Biochemist: What surface does this nanobody cover on its target, the PIN domain nuclease of a Granulicella toxin-antitoxin system? Here are the sequences, each numbered sequentially, with no antibody scheme.

Target: MKLLLDSNVLYWSVFDREKLTAKVRELLEADQNELFVSRASLWELSAKASRGGLAMPDSSIRFLLGRVEEIGITTLPIEMSYILKSETLPYHHSDPFDRLIVAQALEEGLTILTSDSDIPRYDAPVIWR

Starting nanobody: QVQLVESGGGLVQAGGSLRLSCAASGATFSRLHMTWFRQAPGKEREFVAAVLSGPGRTTYLPSVKGRFTISRDNAKNTVYLQMSSLKPEDTAVYYCGGQEENIFFEPENMKYWGQGTQVTVSS

Here is the predicted structure of the unmutated complex.
Amino acid sequence: MKLLLDSNVLYWSVFDREKLTAKVRELLEADQNELFVSRASLWELSAKASRGGLAMPDSSIRFLLGRVEEIGITTLPIEMSYILKSETLPYHHSDPFDRLIVAQALEEGLTILTSDSDIPRYDAPVIWR
Amino acid sequence: QVQLVESGGGLVQAGGSLRLSCAASGATFSRLHMTWFRQAPGKEREFVAAVLSGPGRTTYLPSVKGRFTISRDNAKNTVYLQMSSLKPEDTAVYYCGGQEENIFFEPENMKYWGQGTQVTVSS
Repeated sequence: MKLLLDSNVLYWSVFDREKLTAKVRELLEADQNELFVSRASLWELSAKASRGGLAMPDSSIRFLLGRVEEIGITTLPIEMSYILKSETLPYHHSDPFDRLIVAQALEEGLTILTSDSDIPRYDAPVIWR
Repeated sequence: QVQLVESGGGLVQAGGSLRLSCAASGATFSRLHMTWFRQAPGKEREFVAAVLSGPGRTTYLPSVKGRFTISRDNAKNTVYLQMSSLKPEDTAVYYCGGQEENIFFEPENMKYWGQGTQVTVSS
């Protein structure tokens, strides 16, 4: 499967794996799955870490990026097509980062790993349990 | 249901110290990430410090790091903010917040709020 980790799942996969469901841990460990994270999520994490609003070593995503590489998670660039797609999504919530990763998942045929209660309201496939 | 009540605010001279407390009522305190915010007149609530549940990792607003220390006592259902080397720009109403799941310490992610306690730092 092609799996897109949201910011929370990425953070937990590195720092607090016990917060993941057994299903998500199984998916992350299965060799046949391709793991992705959006650079939109990395930007969100960076912005929050730099202000202290996210518990990260040295208030930076640098440690996280090293772990992303070690786990084999591919970072995906933000393409203009995702930005344009996000304009057409229903407004189930206003978070621009979440709307962009939903658009990216729809455009790239990805399944989103997320615990968020609003993301399942979009047409993109999601997994948590 | 959790109720949060802050205390320990007051008037203090620049360079002084205060210790804020946030007492929680309810059985779920130990599962909460606890956060202090502050709000100066005419400004939005600003993140100050947080302490996570479980291992108790902490994070701070860069401008207060080294001056403020957050801690928690799960036996007393209380979170503390020890504030040192206070400056006039630290003047604000300080709010205690609690959240369960989200990794971001933002006002919109808090499930529970206290009423706030005023801290005034005179020059």

Structural biologist: It covers a patch of helices and loops. The target's Y11, W12, L45 and L54 offer hydrophobic surface, the G52 to A55 loop exposes backbone, and D16, K48 and R51 supply charges. The nanobody engages mainly through CDR2 and CDR3. Every structure and binding effect we discuss is predicted by computation, with none measured in a laboratory.

Biochemist: What does E101D in CDR3 do?

Structural biologist: The mutant is more likely to bind than the start, by the model, and becomes the incumbent, our best design so far. Glutamate only grazes the target's W12, while the shorter aspartate grazes W12 and K19. Such faint contacts don't explain the gain.

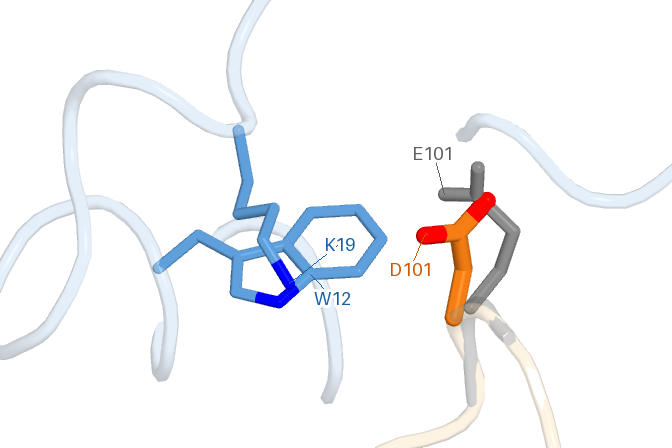
E101D near the target's W12 and K19, with the old side chain gray, the new one orange and target residues blue. Each close-up shows one of several predicted models, with close polar atoms joined by dashes; the text follows the consensus of the predictions, so the two can differ.

Biochemist: And T59A in CDR2?

Structural biologist: It is expected to be a weaker binder than the incumbent. Threonine hydrogen-bonds to the backbone of the target's G52 and rests against G52, L54 and A55. Alanine has no hydroxyl and keeps only A55. Contacts shift elsewhere too, including a lost salt bridge between the binder's R57 and the target's D16.

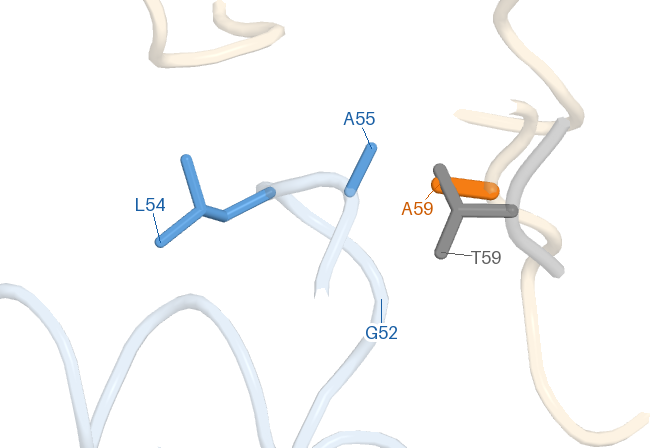
T59A beside the target's G52, L54 and A55.

Biochemist: What about L52G, also in CDR2?

Structural biologist: Binding is less likely, by the model. Leucine lies against the target's A55, whereas the glycine mutant cannot be placed reliably. Removing the side chain may cost packing and loosen the loop.

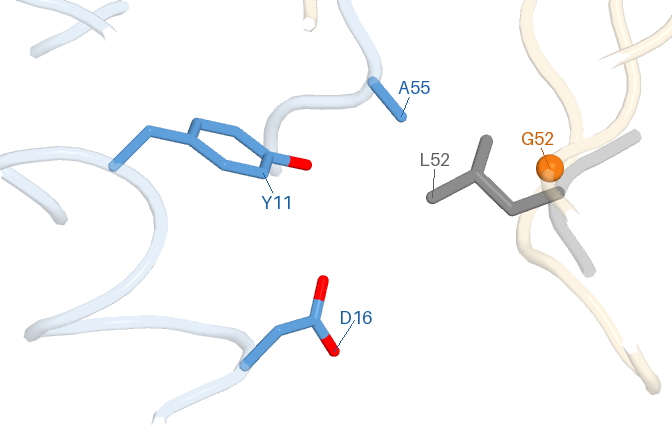
L52G with the target's Y11, D16 and A55.

Biochemist: Suppose we combine L32Y in CDR1 with E100R in CDR3.

Structural biologist: We expect a weaker binder, so neither is kept. Neither original residue touches the target consistently, and the mutant's binding position is uncertain. The contacts offer no explanation, and I can't separate the two effects.

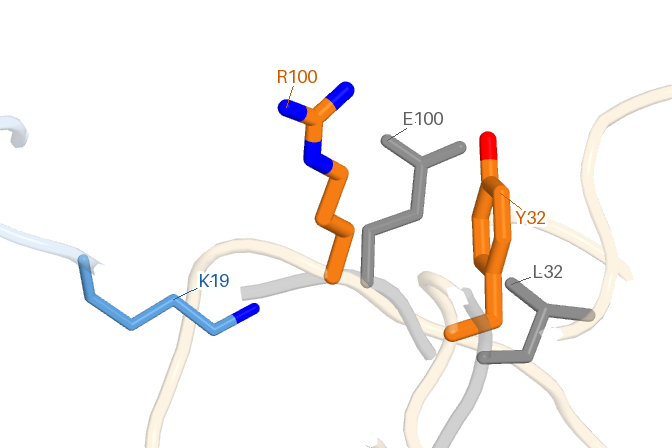
L32Y and E100R, shown with the target's K19.

Biochemist: How does R31D in CDR1 fare?

Structural biologist: It is about as likely to bind as the incumbent, by the model, so R31 stays. Neither side chain makes lasting contact with the target, which probably explains why reversing the charge matters so little.

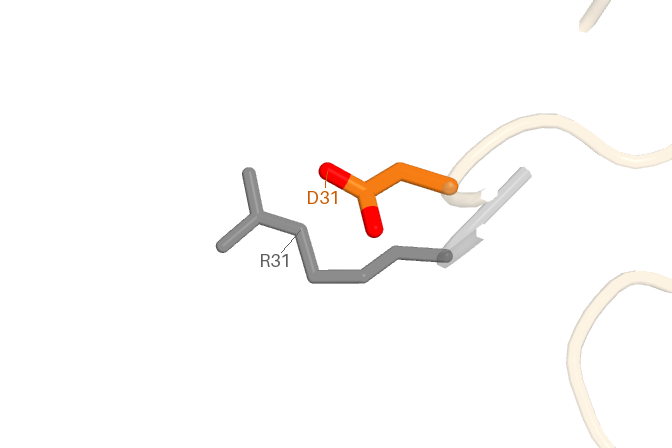
R31D, with no target residue close enough to draw.

Biochemist: And L52F together with E106W?

Structural biologist: This mutant is expected to be a far weaker binder. In the incumbent, L52 meets the target's A55, and E106 in CDR3 forms a salt bridge with the target's K48. The mutant has no dependable placement. Tryptophan cannot make that bridge and either ring might crowd the interface, but I can't say which mutation is responsible.

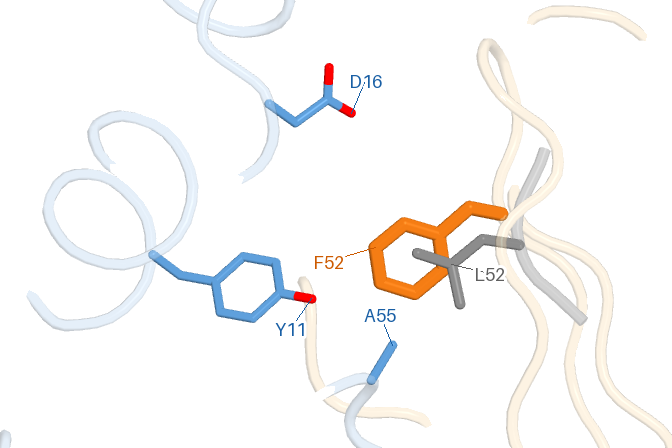
L52F with the target's Y11, D16 and A55.

Biochemist: What happens with T59K?

Structural biologist: The model makes it far less likely to bind. Threonine fits against the target's loop and bonds to G52, but with lysine no convincing complex emerges. A long, charged side chain probably suits that close backbone contact poorly.

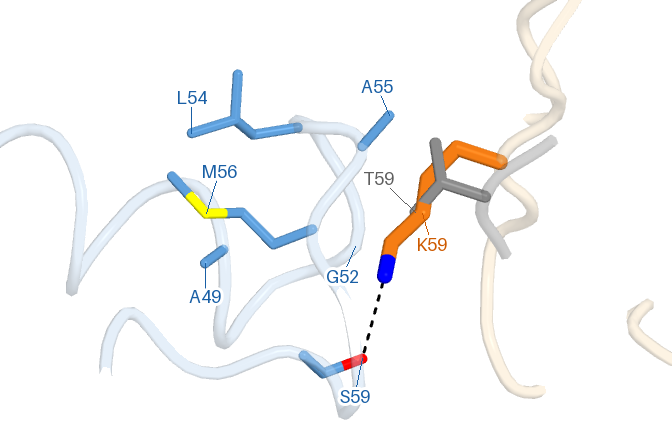
T59K amid the target's A49, G52, L54, A55, M56 and S59.

Biochemist: How about H33D in CDR1 with R57L in CDR2?

Structural biologist: The pair is expected to give a stronger binder, and both mutations enter the incumbent. H33 only brushes the target's K19, whereas D33 forms a salt bridge with it, though close to the like-charged D16. Position 57 trades its salt bridge with D16 for hydrophobic contact with the target's F15 and A55. The binder's L52 also gains the target's Y11, and its P55 gains D16. Either mutation, or both, could account for the improvement.

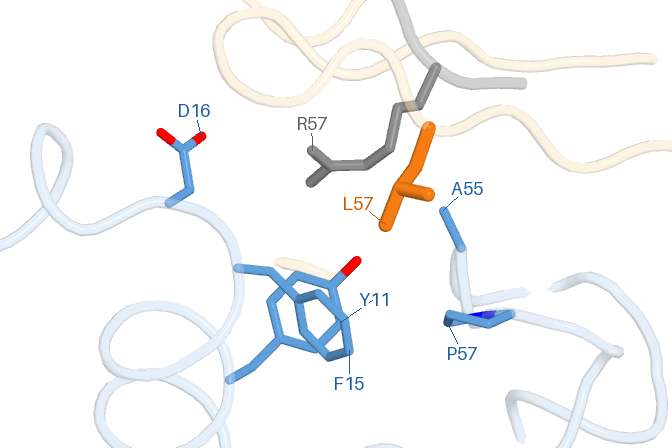
R57L among the target's Y11, F15, D16, A55 and P57.

Biochemist: What of L57V with D101E?

Structural biologist: That mutant is much less likely to bind, by the model. Valine loses the target's F15 and only skims A55, while position 101 brushes the target's N8 and W12 with either acid. I suspect valine's shorter reach, although this pair alone can't establish that.

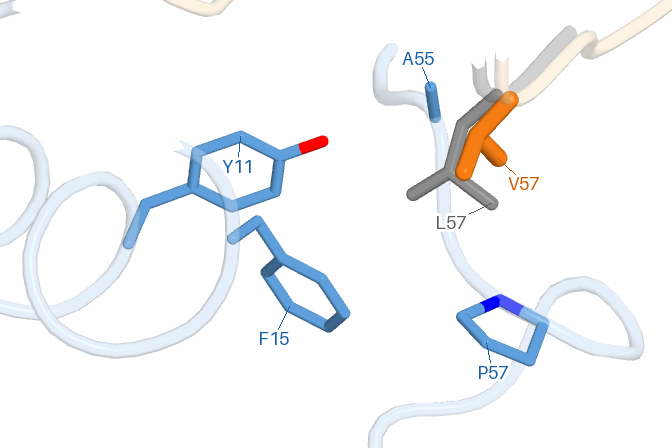
L57V with the target's Y11, F15, A55 and P57.

Biochemist: And T59I?

Structural biologist: A weaker binder is expected. Isoleucine is branched like threonine and touches the target's G52 and A55, but loses the hydrogen bond and the L54 contact. Alongside alanine and lysine, it suggests this site wants both a compact shape and a hydroxyl.

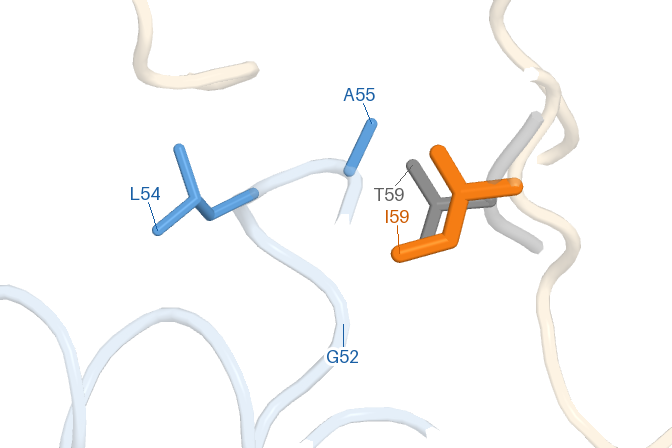
T59I beside the target's G52, L54 and A55.

Biochemist: What does L52T do?

Structural biologist: It is more likely to bind, by the model, and takes over as incumbent. Leucine lies against the target's Y11 and A55, while threonine touches both only lightly, and the binder's F105 gains contact with A55. Perhaps a smaller side chain lets the loops settle while retaining support that glycine lacks, but the contacts don't prove it.

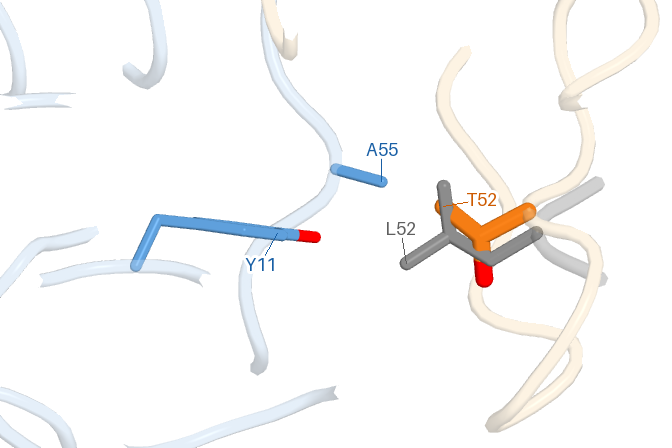
L52T near the target's Y11 and A55.

Biochemist: How does L57N compare?

Structural biologist: It is expected to be a much weaker binder. Asparagine, roughly leucine's size but polar, loses the target's F15 and scarcely reaches A55. The binder's D33 no longer sits close to the target's D16, yet that doesn't rescue it. Taken with valine, this suggests that position 57 needs both reach and hydrophobicity.

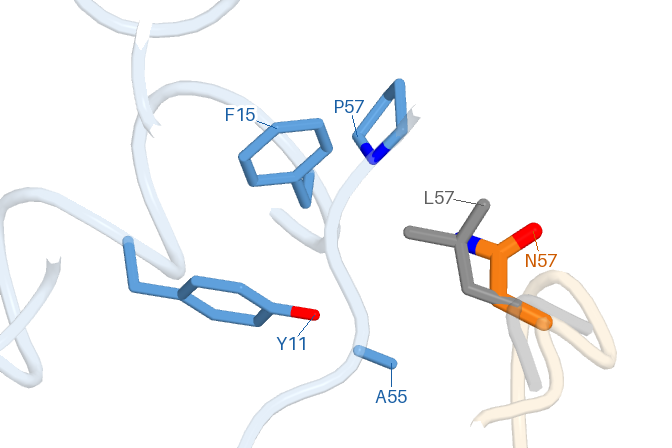
L57N with the target's Y11, F15, A55 and P57.

Biochemist: What about F105G in CDR3?

Structural biologist: By the model, binding becomes less likely. The backbone-to-backbone hydrogen bond with the target's G53 survives, but the packing against G53, L54 and A55 disappears. The ring apparently contributes something that the bond alone cannot.

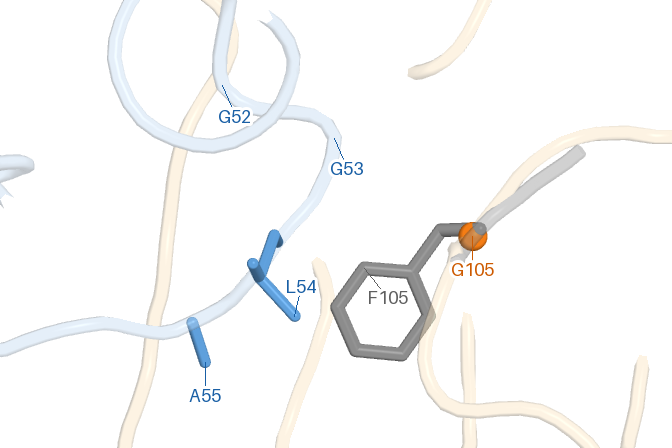
F105G beside the target's G52, G53, L54 and A55.

Biochemist: And F104Q with F105Y?

Structural biologist: Expect a far weaker binder. F104 nestles against the target's E44, L45, K48 and L54, while glutamine keeps only K48, adding a hydrogen bond to it. Tyrosine retains contact with G53 and L54 but loses A55 and the backbone bond. The binder's I103 also loses its backbone hydrogen bond to N8, and E106 its salt bridge to K48. Added polarity may unsettle this hydrophobic cluster, though neither mutation can be blamed alone.

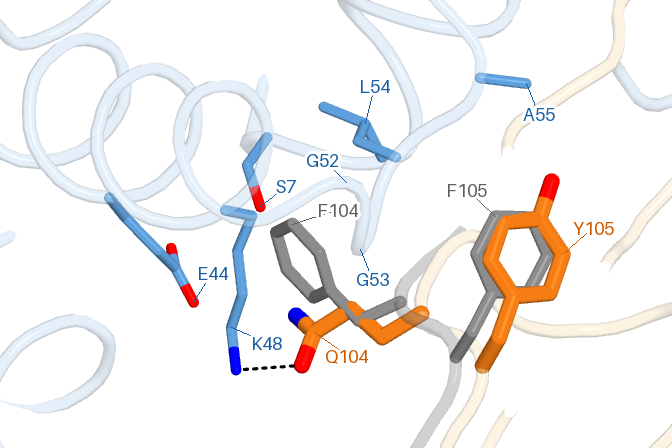
F104Q and F105Y with the target's S7, E44, K48, G52, G53, L54 and A55.

Biochemist: What does D101E do by itself?

Structural biologist: The model finds it about equally likely to bind, so D101 stays. Both acids graze the target's N8 and W12, and only a faint touch on S115 goes. Aspartate's earlier advantage thus seems to depend on context, and L57V looks the likelier cause of that double mutant's decline.

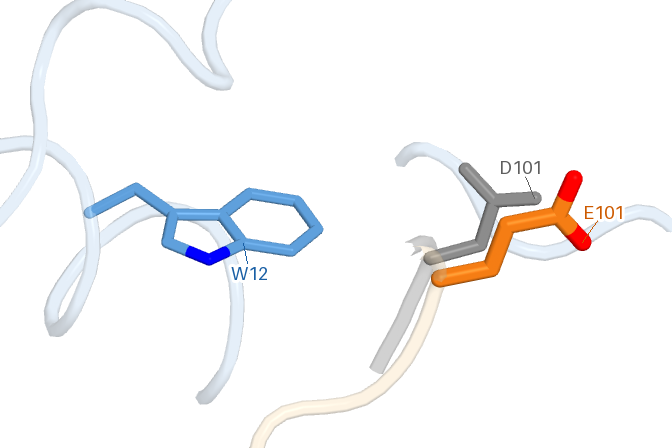
D101E near the target's W12.

Biochemist: And N102S in CDR3?

Structural biologist: It is expected to be neither a stronger nor a weaker binder, and the incumbent stands. Both small polar residues just brush the target's N8 and W12. The neighboring I103 loses its backbone bond to N8, with no evident cost.

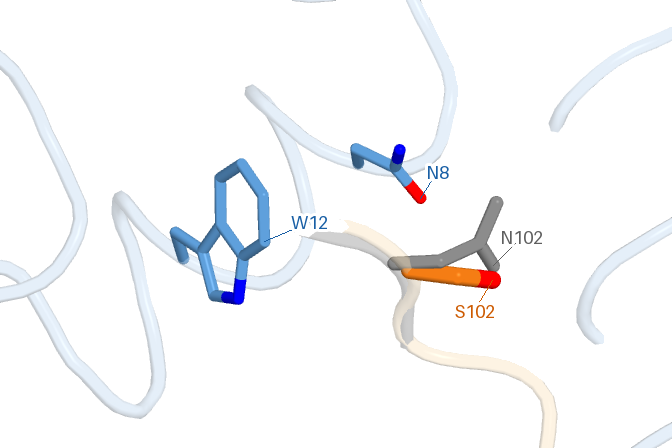
N102S near the target's N8 and W12.

Biochemist: Which design comes out best overall?

Structural biologist: The one carrying H33D, L52T, R57L and E101D. By the model it is far more likely to bind than the start, though its predicted interface is only moderately confident.

Final nanobody: QVQLVESGGGLVQAGGSLRLSCAASGATFSRLDMTWFRQAPGKEREFVAAVTSGPGLTTYLPSVKGRFTISRDNAKNTVYLQMSSLKPEDTAVYYCGGQEDNIFFEPENMKYWGQGTQVTVSS

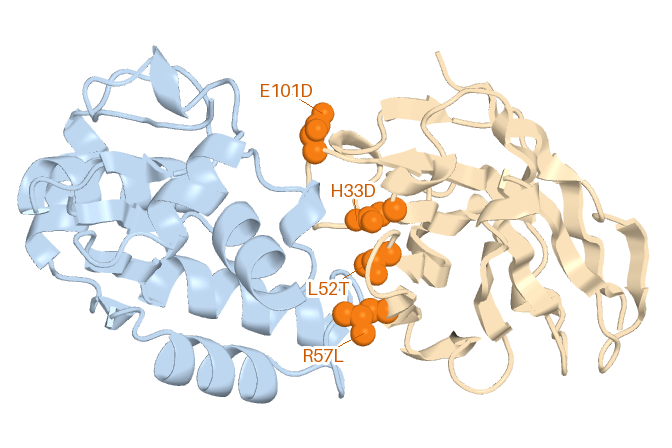
The final complex, with the target pale blue, the binder pale orange and side chains that differ from the start as orange spheres.

Biochemist: So what does this target want from a binder?

Structural biologist: The predictions favor a hydrophobic CDR3 tip, with I103, F104 and F105 gathered around the target's L54. I103, never mutated here, also covers the target's Y11 and W12. In CDR2 they favor threonine at 59 to bond with the target's G52 backbone, leucine at 57 to reach F15, and the compact threonine at 52. Acids at binder positions 33 and 106 pair with the target's K19 and K48, though neither is tested alone. Positions 31, 101 and 102 appear more forgiving.

The predictions argue against glycine at 52 or 105, a short or small polar residue at 57, and alanine, isoleucine or especially lysine at 59. From paired mutations only, they also discourage adding aromatic bulk at 52 and 106, or making 104 and 105 more polar.